The target is a glycosyltransferase from Vibrio, possibly a single domain of it.

Target sequence: RFEGLPMAALEAMARGVVVISLKVGRLPDIIQTGNNGFIADDVPALALNLQHWMAMEKSQQERIRENARQTIVEQFSTESVIPVLLTQ

Starting minibinder sequence: MSDEIEVEFPDKKVKVAAPSPDVLYVTFDGDVVIVIFDKGSSFKAAREILEALKKIVEEEDEEES

Co-folded model of the target and the binder:
Amino acid sequence: RFEGLPMAALEAMARGVVVISLKVGRLPDIIQTGNNGFIADDVPALALNLQHWMAMEKSQQERIRENARQTIVEQFSTESVIPVLLTQ
Amino acid sequence: MSDEIEVEFPDKKVKVAAPSPDVLYVTFDGDVVIVIFDKGSSFKAAREILEALKKIVEEEDEEES
């Protein structure tokens, strides 16, 4: 199931919206910084991640958004959860 | 005051909304980012994040003079 995974993060990733987060619950288990989102240890590091994202070229931003979507599809596609998230 | 905070960057306008105590939506250039942090005061955390961002930007601009 989704124990320890914030639903807002799962919904965002499924829609291709980047997640920039602290180490909340099990998010570090599914987000690899620089690949499909960003995980930080504290607020100053989170702000650096946000600045880095904002300065990133659009093509790289698109790649990370697609990676986030694919993470949800690959890790949850065999369950009914993905259809529920996408139909919201 | 609403649950939105607006901060201006040199070439961007950033808006922050707090739909829940542990989530922020940061909107810039027609883009949206979800920020997730410890359960608590989302507006307090948003102010801290935005202030840290402004400090980083200001440090980069210090070389211009």

All structures and binding outcomes here are computed predictions, not laboratory measurements.

## Candidate 1

Binder Phe28 rests on target Trp53 and Met54, Ile34 on target Ala12 and Val17, and Asp38 grazes target Val24. Is F28L+I34E+D38E predicted to bind less well than the starting design, our initial reference?

Result: Yes, less well, and the reference stays. No reliable bound structure emerges. Placing a charge against nonpolar residues at position 34 may contribute, but the substitutions cannot be separated.

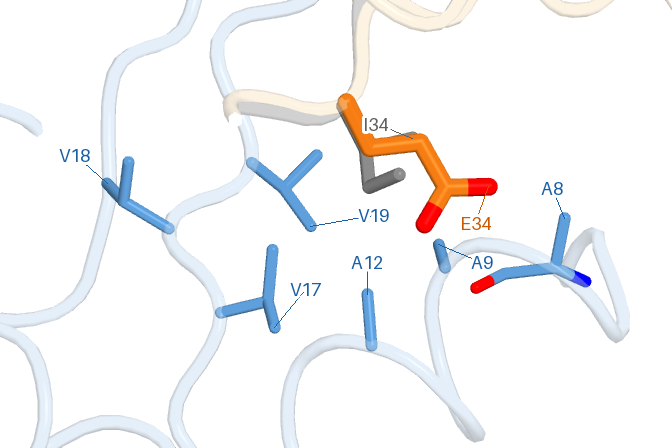
I34E near target Ala12 and Val17, with the old side chain gray, the new one orange and target residues blue. Here and below, any dashes link polar atoms that lie close in one sampled model; the description keeps to bonds found in a majority of the models.

## Candidate 2

Binder Asp31 forms a salt bridge with target Arg65, Ile34 touches target Ala12 and Val17, and Glu48 brushes target Val43. Does D31Y+I34M+E48F cost any predicted binding?

Result: No, it holds, and the reference is kept. Tyr31 lies against target Arg65, Met34 meets target Ala8, Ala9, Ala12 and Val19, and Phe48 covers target Val43 and Pro44. Losing the salt bridge and some binder Ile36 contacts may offset these gains.

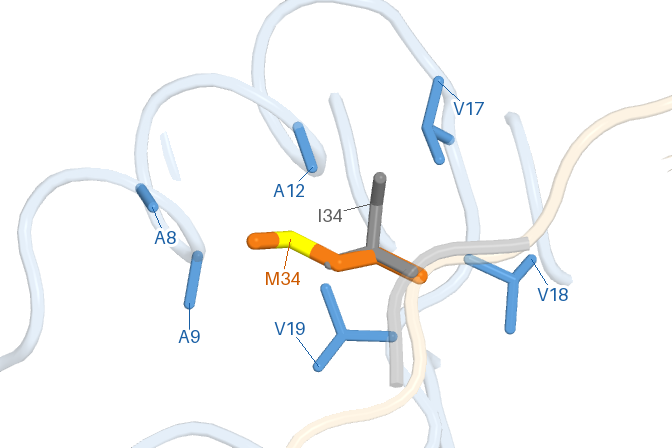
I34M beside target Ala8, Ala9, Ala12 and Val19.

## Candidate 3

Binder Ile34 touches target Ala12 and Val17, Ile36 nestles among target Pro6, Ala9, Ser21, Val24 and Leu27, and Ile49 meets target Val43 and Leu46. How does I34S+I36V+I49Q fare?

Result: Predicted binding is greatly impaired, with no dependable placement, and the candidate is dropped. Making three interface isoleucines smaller or polar probably removes too much hydrophobic packing.

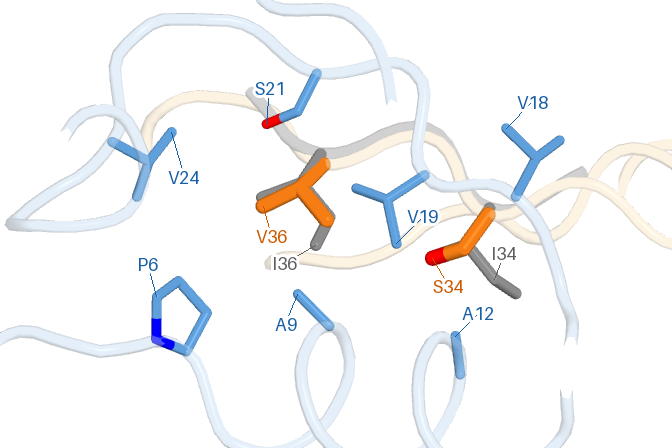
I36V and I34S with target Pro6, Ala9, Ala12 and Val24.

## Candidate 4

Binder Lys12 lies on target Met54, Val26 grazes target Leu50, and Val57 has no consistent contact. Does K12R+V26L+V57I impair modelled binding?

Result: No, it is left intact, and the reference stands. Arg12 still meets target Met54, Leu26 settles against target Leu50, and Ile57 remains uninvolved. These conservative substitutions seem to be simply tolerated.

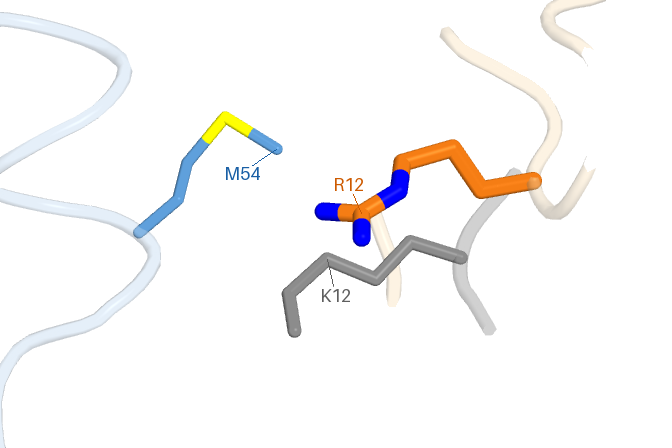
K12R beside target Met54.

## Candidate 5

Binder Phe37, in a loop, leans on target Leu22. Is it true that F37D would impair predicted recognition?

Result: True, and it is not retained. The complex cannot be modelled with confidence. Aspartate's short, charged side chain is probably a poor partner for leucine.

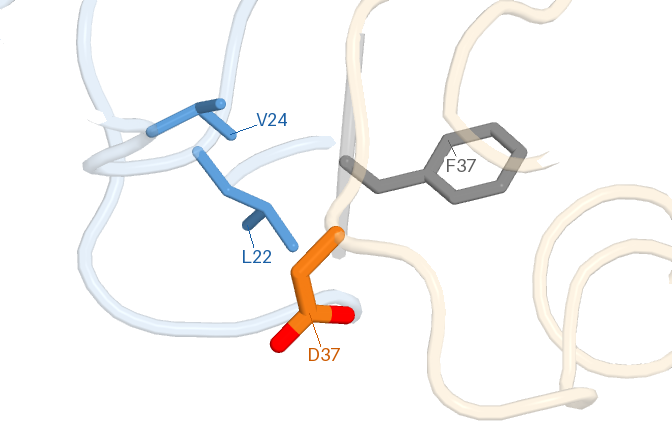
F37D near target Leu22 and Val24.

## Candidate 6

On the binder's helix, Glu48 brushes target Val43, Ile49 meets target Val43 and Leu46, and Ile56 meets target Ala47, Leu48 and Gln51. Would E48R+I49M+I56L be expected to bind less well than the reference?

Result: No, about as well, so nothing carries forward. Met49 touches target Leu46 and Ala47, while Arg48 and Leu56 keep their predecessors' partners. The helix apparently accepts different hydrophobic shapes at 49 and 56.

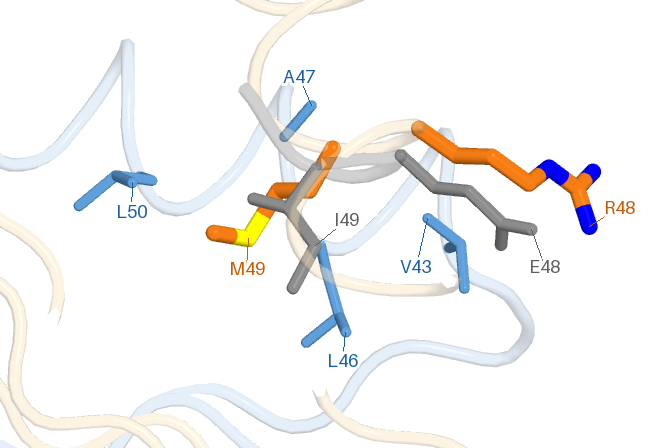
I49M and E48R with target Val43, Leu46 and Ala47.

## Candidate 7

Binder Phe28, on the third strand, sits against target Trp53 and Met54. Does F28R cost any predicted binding?

Result: Yes, predicted binding falls, and the reference stays. No trustworthy arrangement is found. A charged arginine likely cannot replace an aromatic ring on this hydrophobic patch.

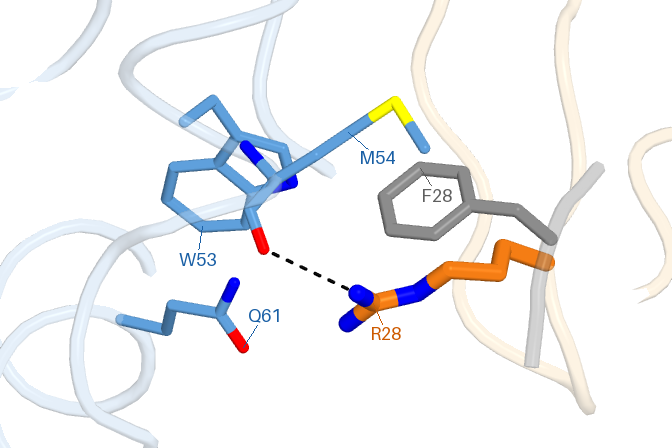
F28R near target Trp53, Met54 and Gln61.

## Candidate 8

Binder Val14 skims target Met54, Phe28 contacts target Trp53 and Met54, and Asp31 pairs with target Arg65. What is the outcome of V14A+F28Y+D31L?

Result: Computed binding is impaired, and the candidate is set aside. Its bound position is uncertain. The smaller Ala14, the added hydroxyl at 28 or the missing salt bridge could each contribute.

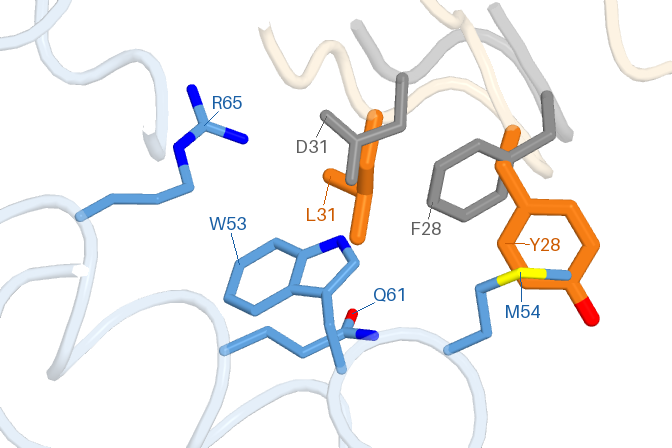
D31L and F28Y with target Trp53, Met54 and Arg65.

## Candidate 9

Binder Val33 sits among target Val18, Ile20, Leu50 and Trp53, Phe37 touches target Leu22, and Asp38 grazes target Val24. Does V33P+F37T+D38E impair predicted binding?

Result: Yes, and the reference is unchanged. No convincing complex appears. Proline may distort the fourth strand, where neighbouring Ile34 makes backbone hydrogen bonds to target Val18 and Ile20, though its effect is not isolated.

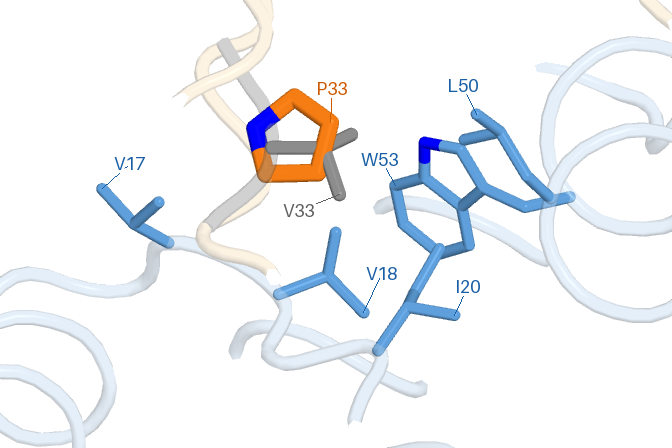
V33P among target Val18, Ile20, Leu50 and Trp53.

## Candidate 10

Binder Glu48 only just reaches target Val43. Is it true that E48L would impair modelled recognition?

Result: Not true; it stays steady, and the reference remains. Leu48 engages target Val43 while binder Ile49 lets go of it, which suggests an even trade.

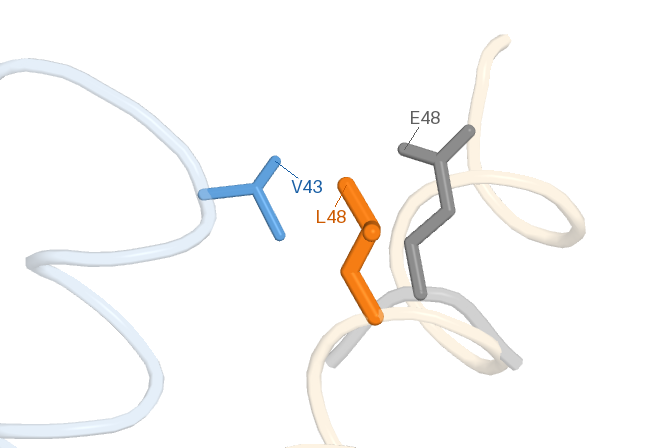
E48L beside target Val43.

## Candidate 11

Binder Val35, on the fourth strand, touches target Leu46. Is V35M predicted to bind less well than the reference?

Result: No, it is predicted to bind better and becomes the reference. Met35 spans target Ile20, Leu46 and Leu50. The longer, flexible side chain probably fills hydrophobic space between the target's strand and helix, outweighing losses that include binder Ile36's backbone hydrogen bond to target Leu22.

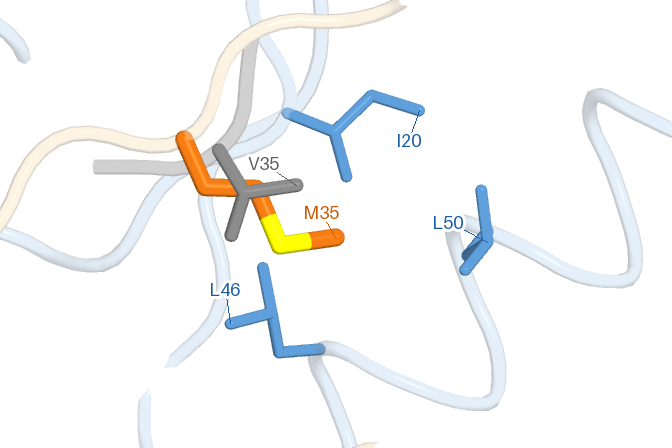
V35M with target Ile20, Leu46 and Leu50.

## Candidate 12

Binder Phe9, on the first strand, has no lasting target contact. Does F9Y cost any computed binding?

Result: No, it holds, and the V35M reference is kept. Tyr9 reaches target Met54, but that contact appears to add little.

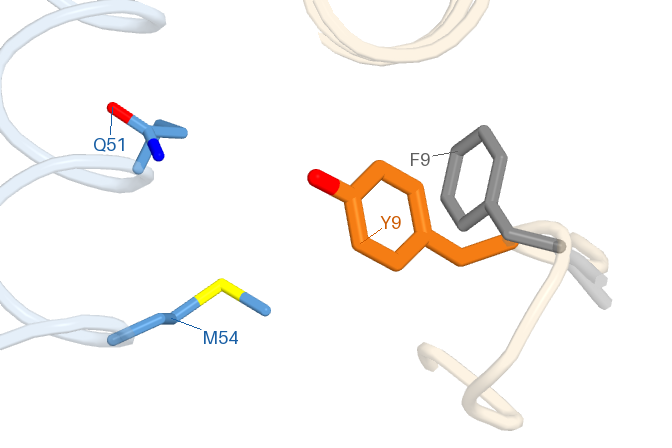
F9Y near target Gln51 and Met54.

## Candidate 13

Binder Val26, on the third strand, lightly touches target Leu50. How does V26Y fare?

Result: Predicted binding is impaired, and the substitution is discarded. There is no reliable structure to inspect. Since leucine is tolerated here in candidate 4, tyrosine may be too bulky or too polar.

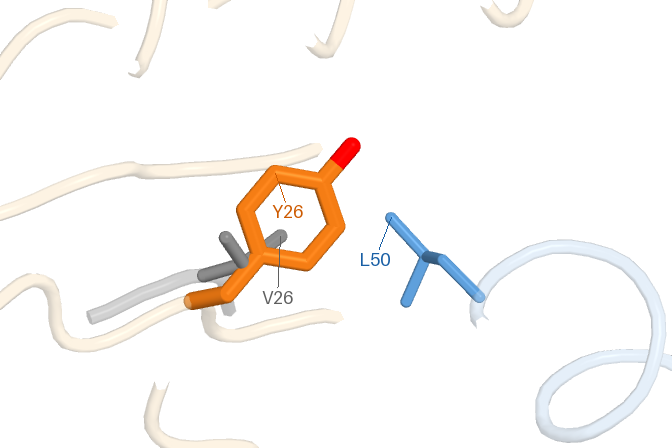
V26Y beside target Leu50.

## Candidate 14

Binder Lys12 touches target Met54, Met35 contacts target Ile20, Leu46 and Leu50, and Glu60 hydrogen-bonds to target Gln51. Does K12R+M35Y+E60Y impair predicted binding?

Result: Yes, severely, and the reference stands. The binder finds no well-defined position. K12R is tolerated in candidate 4, so suspicion falls on a rigid ring crowding position 35, on the loss of Glu60, or on both.

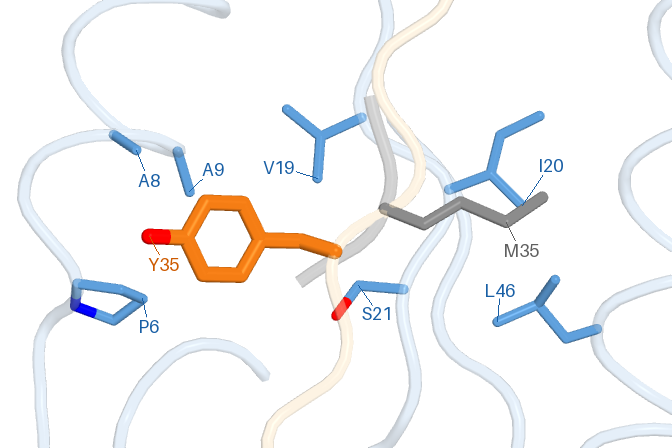
M35Y amid target Val19, Ile20, Ser21 and Leu46.

## Candidate 15

Binder Val14 skims target Met54, Phe28 rests on target Leu50, Trp53 and Met54, and Glu48 brushes target Val43. Is it true that V14F+F28W+E48S would impair predicted recognition?

Result: Not true; it is about the same, and nothing carries forward. Phe14 lies against target Met54 and Ser48 against target Val43. Trp28 keeps the phenylalanine's partners, suggesting that a larger, mostly nonpolar ring can serve.

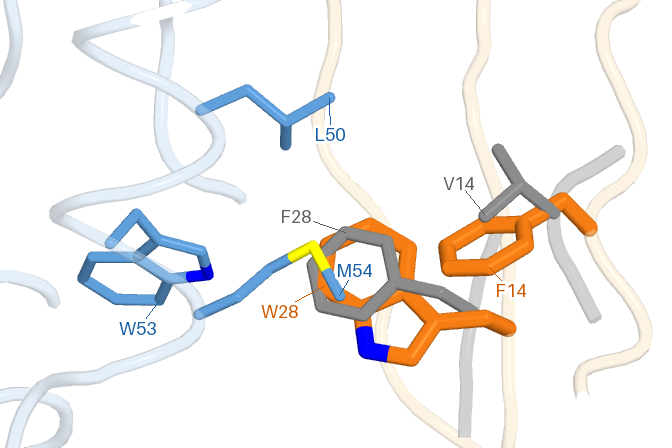
F28W and V14F with target Leu50, Trp53 and Met54.

## Candidate 16

Binder Phe37 touches target Leu22 and Leu46, while the binder's own Ala45 and Leu50 make no regular target contact. Would F37V+A45S+L50A be expected to bind less well than the reference?

Result: No, it is expected to bind better, and all three join V35M in the reference. Val37 keeps only target Leu22, Ser45 meets target Val43, and Ala50 stays uninvolved. Binder Val26 and Val33 gain contact with target Leu50, hinting that the binder seats differently, but no single substitution can be credited.

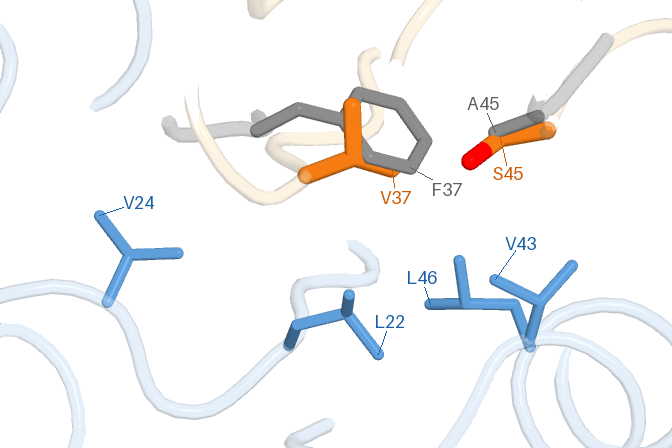
F37V and A45S with target Leu22, Val43 and Leu46.

## Candidate 17

Binder Val32 touches target Val17, Ile49 meets target Val43 and Leu46, and Ala52 grazes target Ala47. Does V32E+I49L+A52T cost any predicted binding?

Result: No, predicted binding improves, and all three are carried forward. Glu32 stays on target Val17, Leu49 meets target Leu46 and Ala47, and Thr52 meets target Pro44 and Ala47. Binder Leu53 also gains target Ala47, and binder Glu60 hydrogen-bonds to target Gln51. The helices may fit more closely, although individual contributions are unresolved.

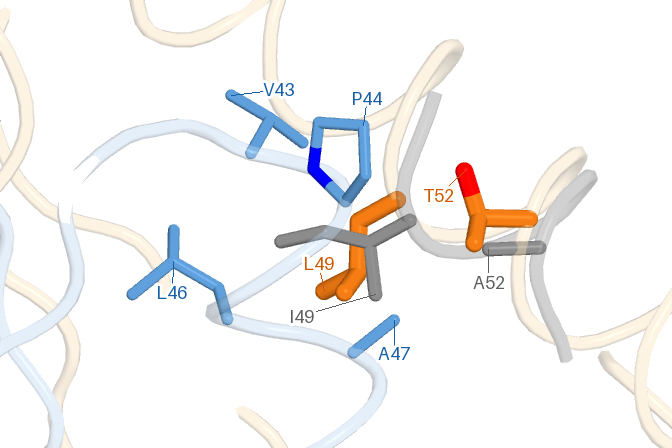
I49L and A52T with target Val43, Pro44, Leu46 and Ala47.

## What does this target want from a binder?

The best design carries V32E+V35M+F37V+A45S+I49L+L50A+A52T and is predicted to bind far better than the start.

Final sequence: MSDEIEVEFPDKKVKVAAPSPDVLYVTFDGDEVIMIVDKGSSFKSARELAETLKKIVEEEDEEES

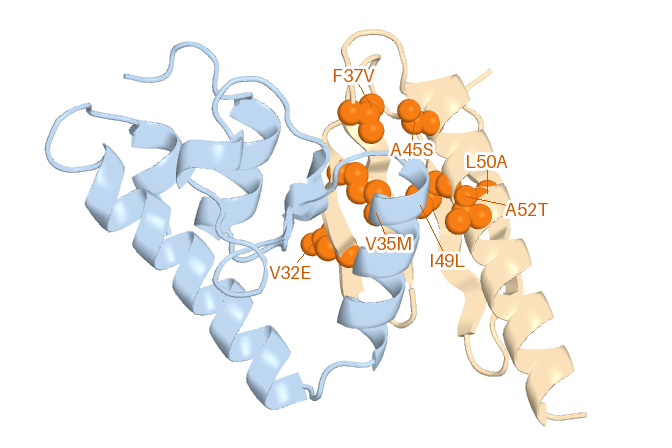
The final complex, with the target pale blue, the binder pale orange and side chains that differ from the start as orange spheres.

The predictions favor a binder strand whose backbone pairs with target Val18, Ile20 and Leu22, with hydrophobic side chains at binder positions 33 to 36. Methionine at 35, reaching target Ile20, Leu46 and Leu50, is the only gain traced to a single substitution.

Around that strand, they favor phenylalanine or tryptophan at binder position 28 against target Leu50 and Met54, a modest aliphatic residue at 26, and a nonpolar one at 37 against target Leu22. On the binder's helix, Leu49, Thr52, Leu53 and Ile56 give a largely nonpolar surface around target Ala47, while position 48 is permissive. Binder Asp31 and Glu60 add polar links to target Arg65 and Gln51, though neither is shown to be essential.

The predictions disfavor arginine at binder position 28, aspartate at 37 and tyrosine at 26. On the weaker evidence of combined substitutions, they also disfavor proline at 33, tyrosine at 35 and polar residues at 34 or 49.